Student: The target is a bacterial PIN domain-containing protein, and the binder is a nanobody, both numbered sequentially.

Target: MEQKIIDTNIILRFLTKDDESLYRRAVDIFRKAESGEYRLVVKPIVVAEVAFVLESFYKQKRLQIADALKVFLSQKWLKVEERKVLLSLWGSYEDGQHFVDSYLLATAREQKVGLLTFDKQLSKQI

Starting nanobody: QVQLVETGGGLVQPGGSLRLSCTASGFIFGEALMTWYRQAPGKQRELVAVIFFGSTNANYTDSVRGRFTISRDNTKNMVYLQMNSLKPEDTAVYYCNVFFSDSWGQGTQVTVSS

Here is the predicted structure of the unmutated complex.
């Protein structure tokens, strides 16, 4: 099955619906992937950017962002790189930890390795 | 204007079943992901289930997986939640909504009690 990488803006238009024309195009992209026409690849860095933009630009609450991205990343018709890590980070994120730090904590726990940091808040989560 | 009307709630004994319905209008239904949320007394509203476009692709919160089934009828602009093996902790007001949306209906009360 052909694979296609999805960028941040397609996900943002789909979630926010702030441009009707781009929303409808995003719906078409996702509907075709859901039907098996191609497989969409979701990179962790794109998930990070989506979360950042939703919070900083769109002023969405962290709980709402976490709920939406948990649903989105759970879709089996998507190829989500590091899906398990990306699904497990939201507790730390909702508690106020930066997305990247939440991702590092989740990765360290999944891989059963230590996490070295100078960040006092992150150290408390280890 | 997005309008969402939930029906089908009621009082049921543990182990019983209910089927919730949601009539939706004011948007292009076939282009929306549809959700069910619930809110128990004193708790925050929580996501229960989501269904993608007119497919069988659905997600469920862990506590309802295997017991609840979300479905949709795009010809009638309706979303359903079939709730089986109901437990007292399922007691809540249930709301349907468009995914990632702040438009809410009145909800429908589900009470599971002996």
């Amino acid at each position: 099955m052909e694979q296609k990488i999805i960028d941040t803006n397609i996900i943002l238009r789909f979630l926010t619906k702030d441009d009707e024309s781009l929303y409808r195009r995003a719906v078409d992209i996702f509907r075709k992937a859901e039907s098996g026409e191609y497989r969409l690849v979701v990179k962790p860095i794109v998930v990070a950017e989506v979360a950042f933009v939703l919070e900083s630009f769109y002023k969405q609450k962290r709980l709402q962002i976490a709920d939406a991205l948990k649903v989105f990343l759970s879709q089996k018709w998507l190829k989500v790189e590091e899906r398990k890590v990306l699904l497990s980070l939201w507790g730390s994120y909702e508690d106020g930890q930066h997305f990247v730090d939440s991702y590092l904590l989740a990765t360290a726990r999944e891989q059963k390795v230590g996490l070295l940091t100078f960040d006092k808040q992150l150290s408390k989560q280890i | 204007q997005v309008q969402l009307v939930e029906t089908g709630g009621g009082l049921v004994q543990p182990g019983g079943s209910l089927r919730l319905s949601c009539t939706a209008s004011g948007f292009i239904f076939g282009e929306a992901l549809m959700t069910w949320y619930r809110q128990a007394p004193g708790k925050q509203r929580e996501l229960v289930a989501v269904i993608f476009f007119g497919s069988t692709n659905a997600n469920y919160t862990d506590s309802v997986r295997g017991r609840f089934t979300i479905s949709r009828d795009n010809t009638k602009n309706m979303v359903y939640l079939q709730m089986n093996s109901l437990k007292p902790e399922d007691t809540a007001v249930y709301y349907c909504n468009v995914f990632f949306s702040d438009s809410w209906g009145q909800g429908t009360q589900v009470t599971v009690s002996s």

How does it sit?

Tutor: All structures and binding effects here are computed predictions, not laboratory measurements. In CDR1, Glu31 forms a salt bridge with target Arg24. In CDR2, Phe52 and Phe53 cover a largely hydrophobic patch including target Phe14, Val27 and Trp77. CDR3's Phe99 and Phe100 lie against target Leu15 and Ala68.

Student: What happens with Gly30 to Ser and Leu33 to Val?

Tutor: This mutant is predicted to improve binding and becomes the running best. Ser30 adds a backbone hydrogen bond to target Arg31. Val33 still touches target Phe14, and its smaller size may be what lets the binder's Phe52 reach that ring too.

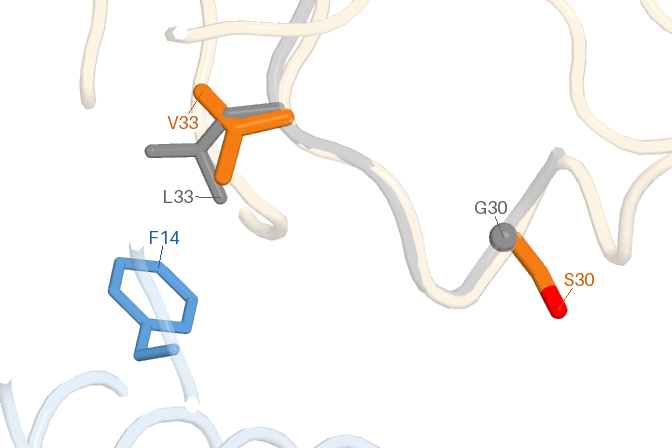
Leu33 to Val and Gly30 to Ser near target Phe14, with old side chains gray, new ones orange and target residues blue. Dashes in these pictures mark polar contacts in a single prediction; the text goes by what most predictions agree on, which may be fewer bonds.

Student: And Glu31 to Met with Phe53 to Ala?

Tutor: They are predicted to impair binding severely, leaving no reliable pose. Losing both the salt bridge and the ring covering target Val27 probably removes too much.

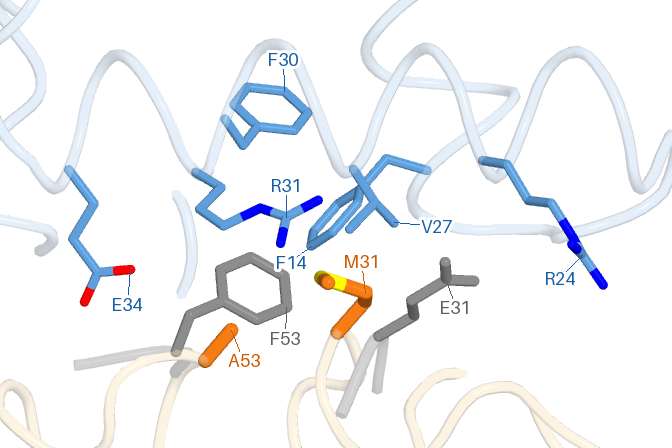
Glu31 to Met and Phe53 to Ala near target Arg24 and Val27.

Student: What about Glu31 to Lys and Phe53 to Pro?

Tutor: Again they are predicted to impair binding greatly, with no dependable placement. Lysine would bring positive charge toward target Arg24 and Arg31, while proline removes the ring and constrains the loop.

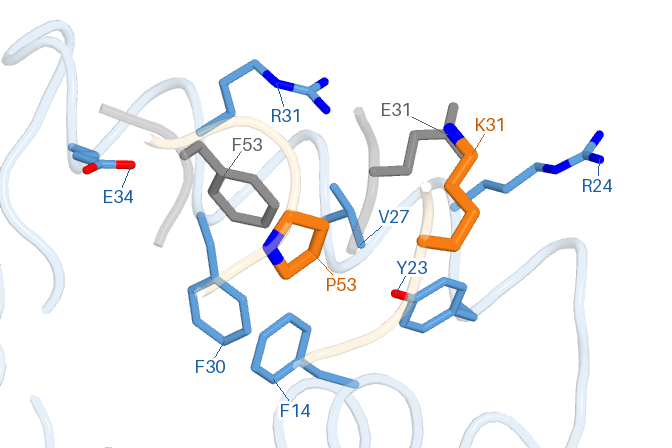
Glu31 to Lys and Phe53 to Pro near target Arg24 and Arg31.

Student: How do Phe52 to Trp, Thr56 to Arg and Phe99 to Leu fare?

Tutor: Predicted binding is about unchanged, so the running best stays. Trp52 additionally reaches target Phe30 and Phe72, Leu99 keeps the old contacts, and Arg56 finds no steady partner. More contact need not bring a gain.

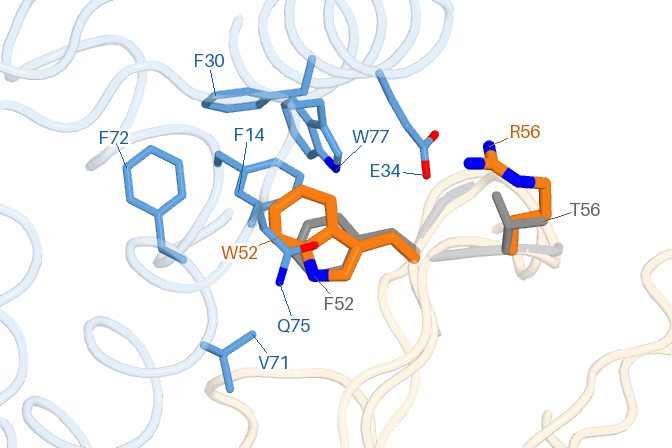
Phe52 to Trp and Thr56 to Arg near target Phe30, Glu34 and Phe72.

Student: Suppose Glu31 to Asp, Gly54 to Ser and Thr56 to Arg?

Tutor: These are predicted to improve binding, and all carry forward. The shorter Asp31 shifts its salt bridge from target Arg24 to Arg31, perhaps a better fit. Ser54 retains a backbone hydrogen bond to target Glu34, and Arg56 has no steady contact.

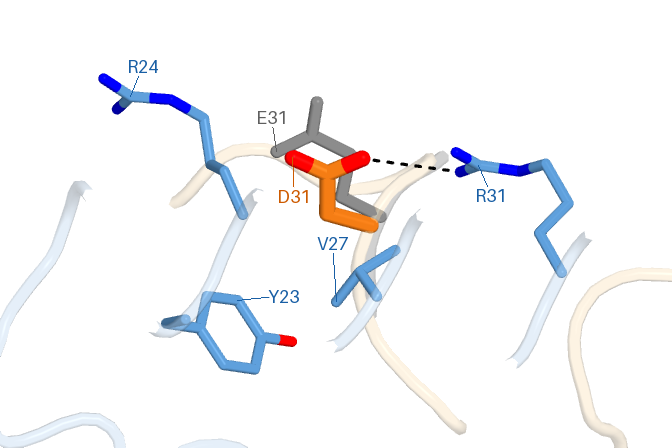
Glu31 to Asp near target Arg24 and Arg31.

Student: And Asp31 to Asn, Phe53 to Tyr and Ser54 to Glu?

Tutor: Together they are predicted to improve binding, giving a new running best. Asn31 trades the salt bridge for a hydrogen bond to target Arg31 and nestles against target Tyr23. Tyr53 leaves target Phe14 but still covers Val27, Phe30 and Arg31. Glu54 adds contact with target Glu34 and Ser35. No single swap can take the credit.

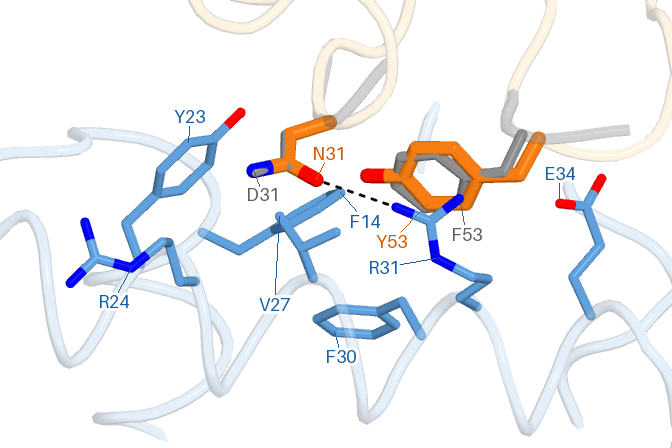
Phe53 to Tyr and Asp31 to Asn near target Tyr23, Val27 and Arg31.

Student: What of Phe52 to Tyr, Tyr53 to Met and Glu54 to Trp?

Tutor: That mutant is predicted to impair binding sharply. Tyr52 loses target Phe14 and Trp77, Met53 loses target Phe30, and the CDR1 hydrogen bonds to target Arg31 vanish. The reshaped CDR2 seems to unsettle its neighbor.

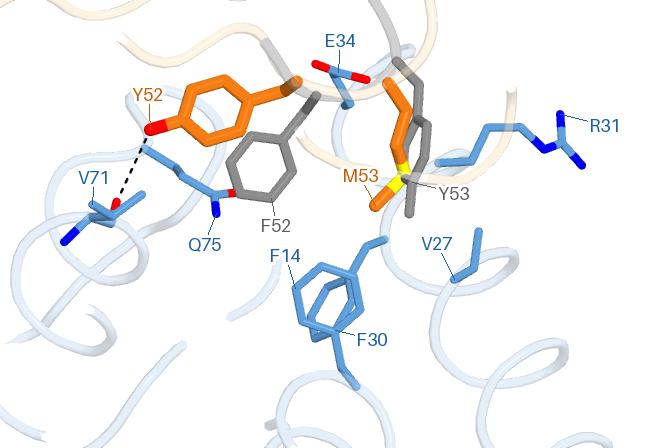
Phe52 to Tyr and Tyr53 to Met near target Phe14 and Phe30.

Student: How about Asn31 to Pro, Val33 to Leu and Phe52 to Gly?

Tutor: They are predicted to impair binding heavily, and the pose becomes uncertain. Proline cannot donate asparagine's hydrogen bonds, and glycine probably leaves a gap beside target Phe14 and Trp77.

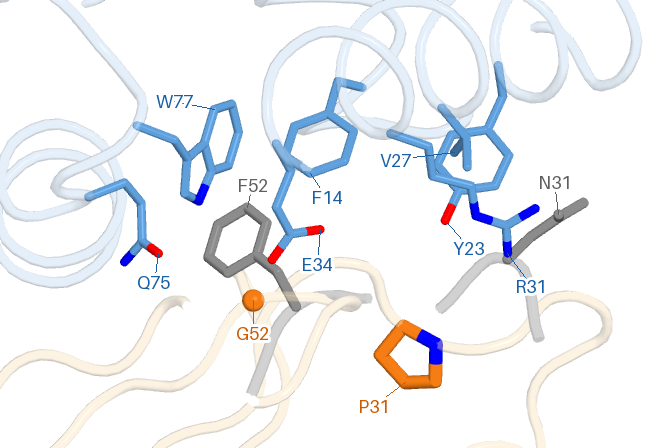
Phe52 to Gly and Asn31 to Pro near target Phe14, Tyr23 and Trp77.

Student: And Asn57 to Ala with Phe100 to Tyr?

Tutor: The pair is predicted to impair binding. Tyr100 keeps its contacts and adds a hydrogen bond to target Gln60, but Ala57 loses the one to target Glu34 and only grazes Trp77. That loss may outweigh the gain.

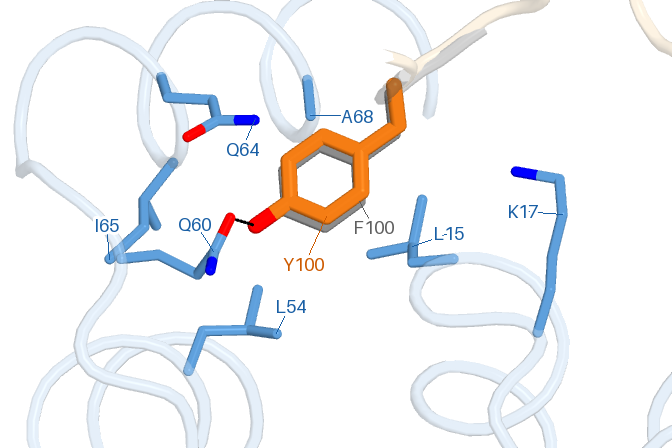
Phe100 to Tyr near target Leu15 and Gln60.

Student: What do Tyr53 to Gln and Val98 to Gln do?

Tutor: They are predicted to impair binding substantially. Gln53 holds target Glu34 but abandons Val27, Phe30 and Arg31. Binder position 98 hardly meets the target either way, so I suspect the missing ring, though Gln98 could disturb CDR3.

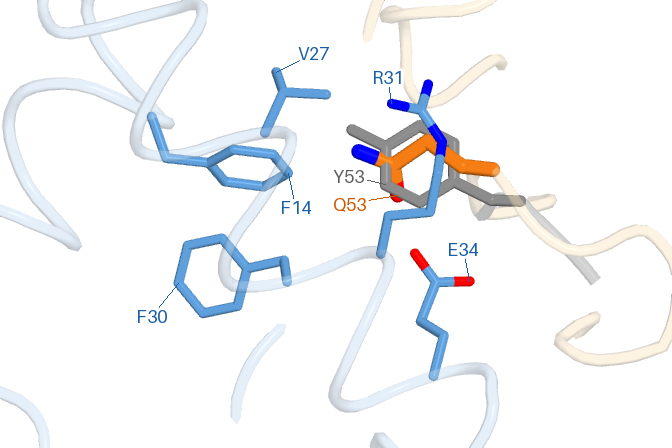
Tyr53 to Gln near target Val27, Phe30 and Glu34.

Student: What about Asn31 to Met, Arg56 to Thr and Phe100 to Leu?

Tutor: This set is predicted to impair binding. Met31 cannot keep the hydrogen bond to target Arg31, and the smaller Leu100 falls short of target Leu54 and Gln60. Either could matter, whereas Arg56 had little contact to lose.

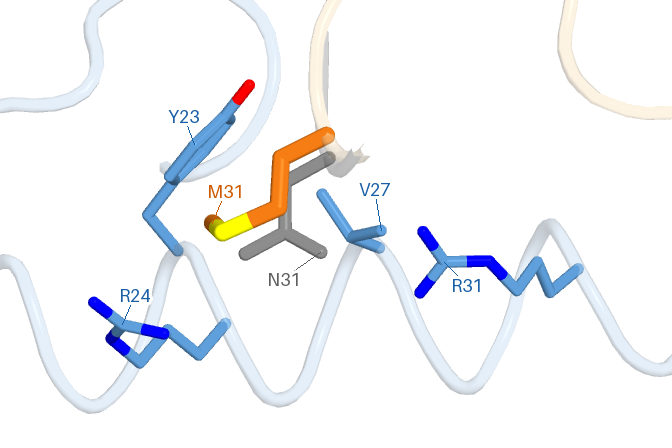
Asn31 to Met near target Tyr23 and Arg31.

Student: And Ser30 to Leu with Asn59 to Glu?

Tutor: Binding is predicted to stay much the same, so neither is kept. Leu30 preserves the backbone bond, and Glu59 gains a salt bridge with target Lys76. Asn31's lost hydrogen bond to target Arg31 may offset that.

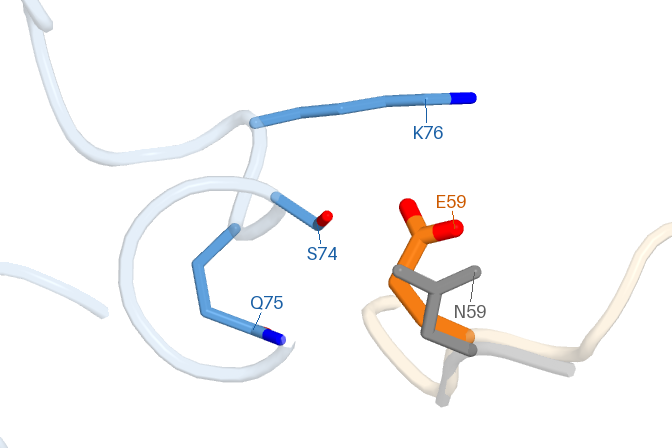
Asn59 to Glu near target Gln75 and Lys76.

Student: How do Asn31 to Tyr, Glu54 to Lys and Phe100 to Trp fare?

Tutor: They are predicted to impair binding drastically, with no trustworthy pose. Larger rings might crowd target Tyr23 and Leu15, and the swap to lysine reverses a charge, but there are no contacts to settle the cause.

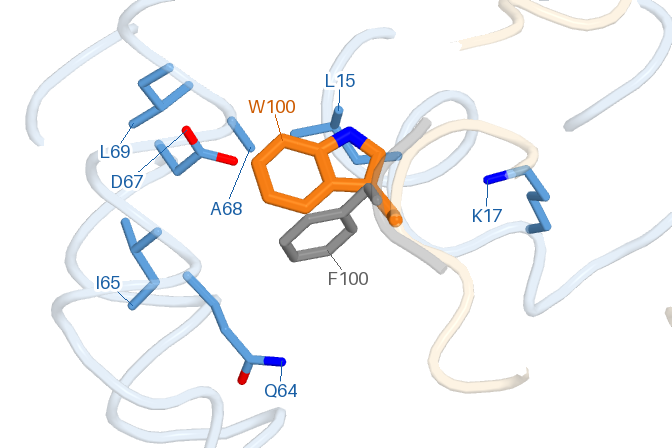
Phe100 to Trp, overlaid on the earlier design's pose, near target Leu15 and Ala68.

Student: Suppose Ser30 to Trp, Val98 to Ser and Phe100 to Ser?

Tutor: These are predicted to impair binding severely, and the nanobody has no clear placement. Small, polar Ser100 would presumably leave target Leu15 and Leu54 uncovered, though the other swaps may contribute.

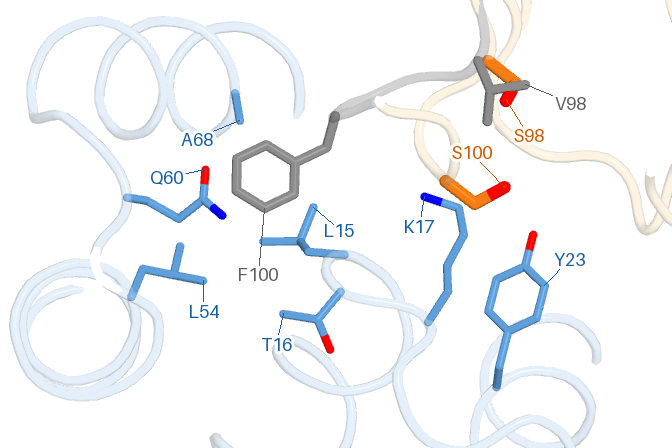
Phe100 to Ser and Val98 to Ser, overlaid on the earlier design's pose, near target Leu15 and Leu54.

Student: And Asn31 to Thr, Val33 to Thr and Phe52 to Leu?

Tutor: The trio is predicted to impair binding greatly. Thr31 keeps only its backbone bond to target Tyr23, Thr33 merely brushes target Phe14, and Leu52 loses target Phe14 and Trp77. The hydrophobic center appears underfilled.

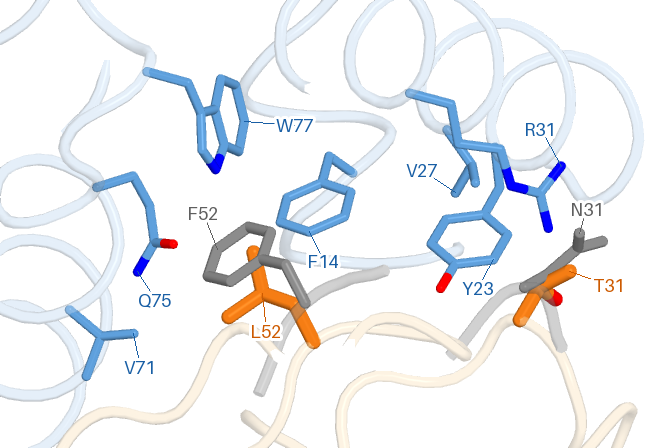
Asn31 to Thr and Phe52 to Leu near target Phe14, Tyr23 and Trp77.

Student: What about Asn31 to Glu, Tyr53 to Phe and Glu54 to Gly?

Tutor: Restoring these starting residues is predicted to impair binding. Glu31 returns to target Arg24, giving up the bond to Arg31. Phe53 exchanges target Phe30 for Phe14, and Gly54 loses target Ser35.

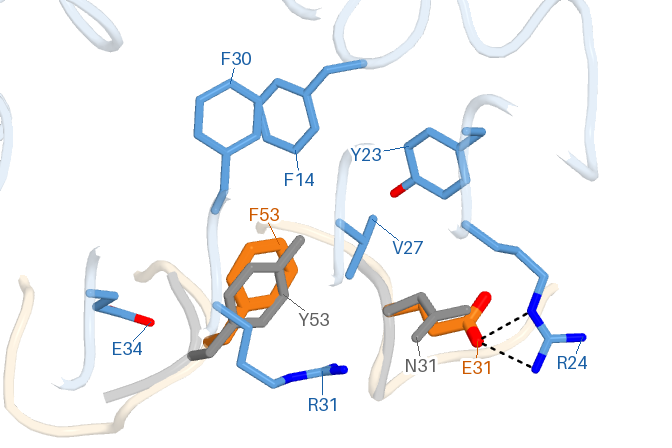
Tyr53 to Phe and Asn31 to Glu near target Phe14, Arg24 and Arg31.

Student: And Asn31 to Glu with Val33 to Leu?

Tutor: This mutant is predicted to impair binding sharply. Glu31 again pairs with target Arg24, and the binder's Glu54 now sits close to the like charge of target Glu34. With Leu33 back, Phe52 loses target Phe14, which again suggests crowding.

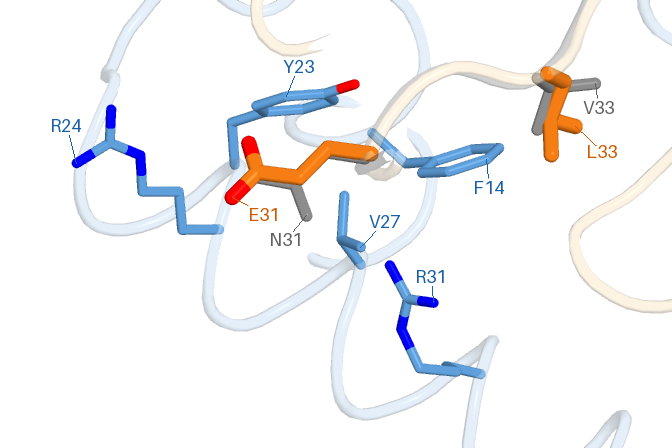
Asn31 to Glu and Val33 to Leu near target Phe14 and Arg24.

Student: Which design is best overall?

Tutor: The one carrying Ser30, Asn31, Val33, Tyr53, Glu54 and Arg56. It is predicted to bind far better than the start, with a confidently modelled interface.

Its sequence: QVQLVETGGGLVQPGGSLRLSCTASGFIFSNAVMTWYRQAPGKQRELVAVIFYESRNANYTDSVRGRFTISRDNTKNMVYLQMNSLKPEDTAVYYCNVFFSDSWGQGTQVTVSS

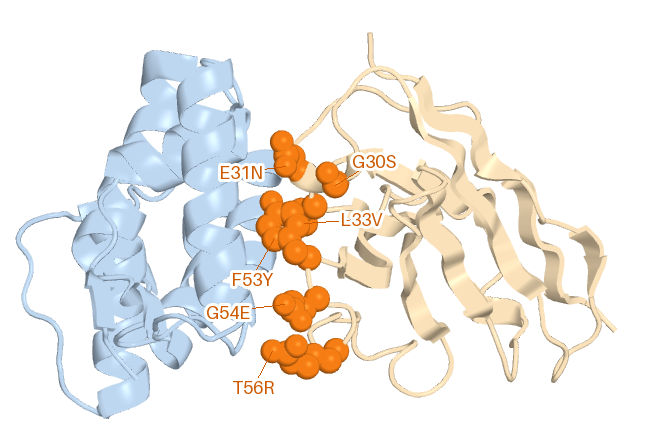
The whole final complex, with the target pale blue, the binder pale orange and side chains differing from the start as orange spheres.

Student: So what does this target want from a binder?

Tutor: The predictions favor aromatic rings at binder positions 52, 53 and 100: Phe or Trp against target Phe14 and Trp77, Tyr over target Val27 and Phe30, and Phe against target Leu15 and Leu54. Binder position 33 suits a compact Val, and 99 a hydrophobic Phe or Leu. Around these, they favor Asn31 bonding to target Arg31, and Glu54 and Asn57 meeting target Glu34.

Since the swaps came in groups, the cautions are inferences: avoid removing those rings, enlarging binder position 33, or putting bulk, proline or positive charge at binder position 31. An extra salt bridge or hydrogen bond does not guarantee better predicted binding when existing contacts are lost.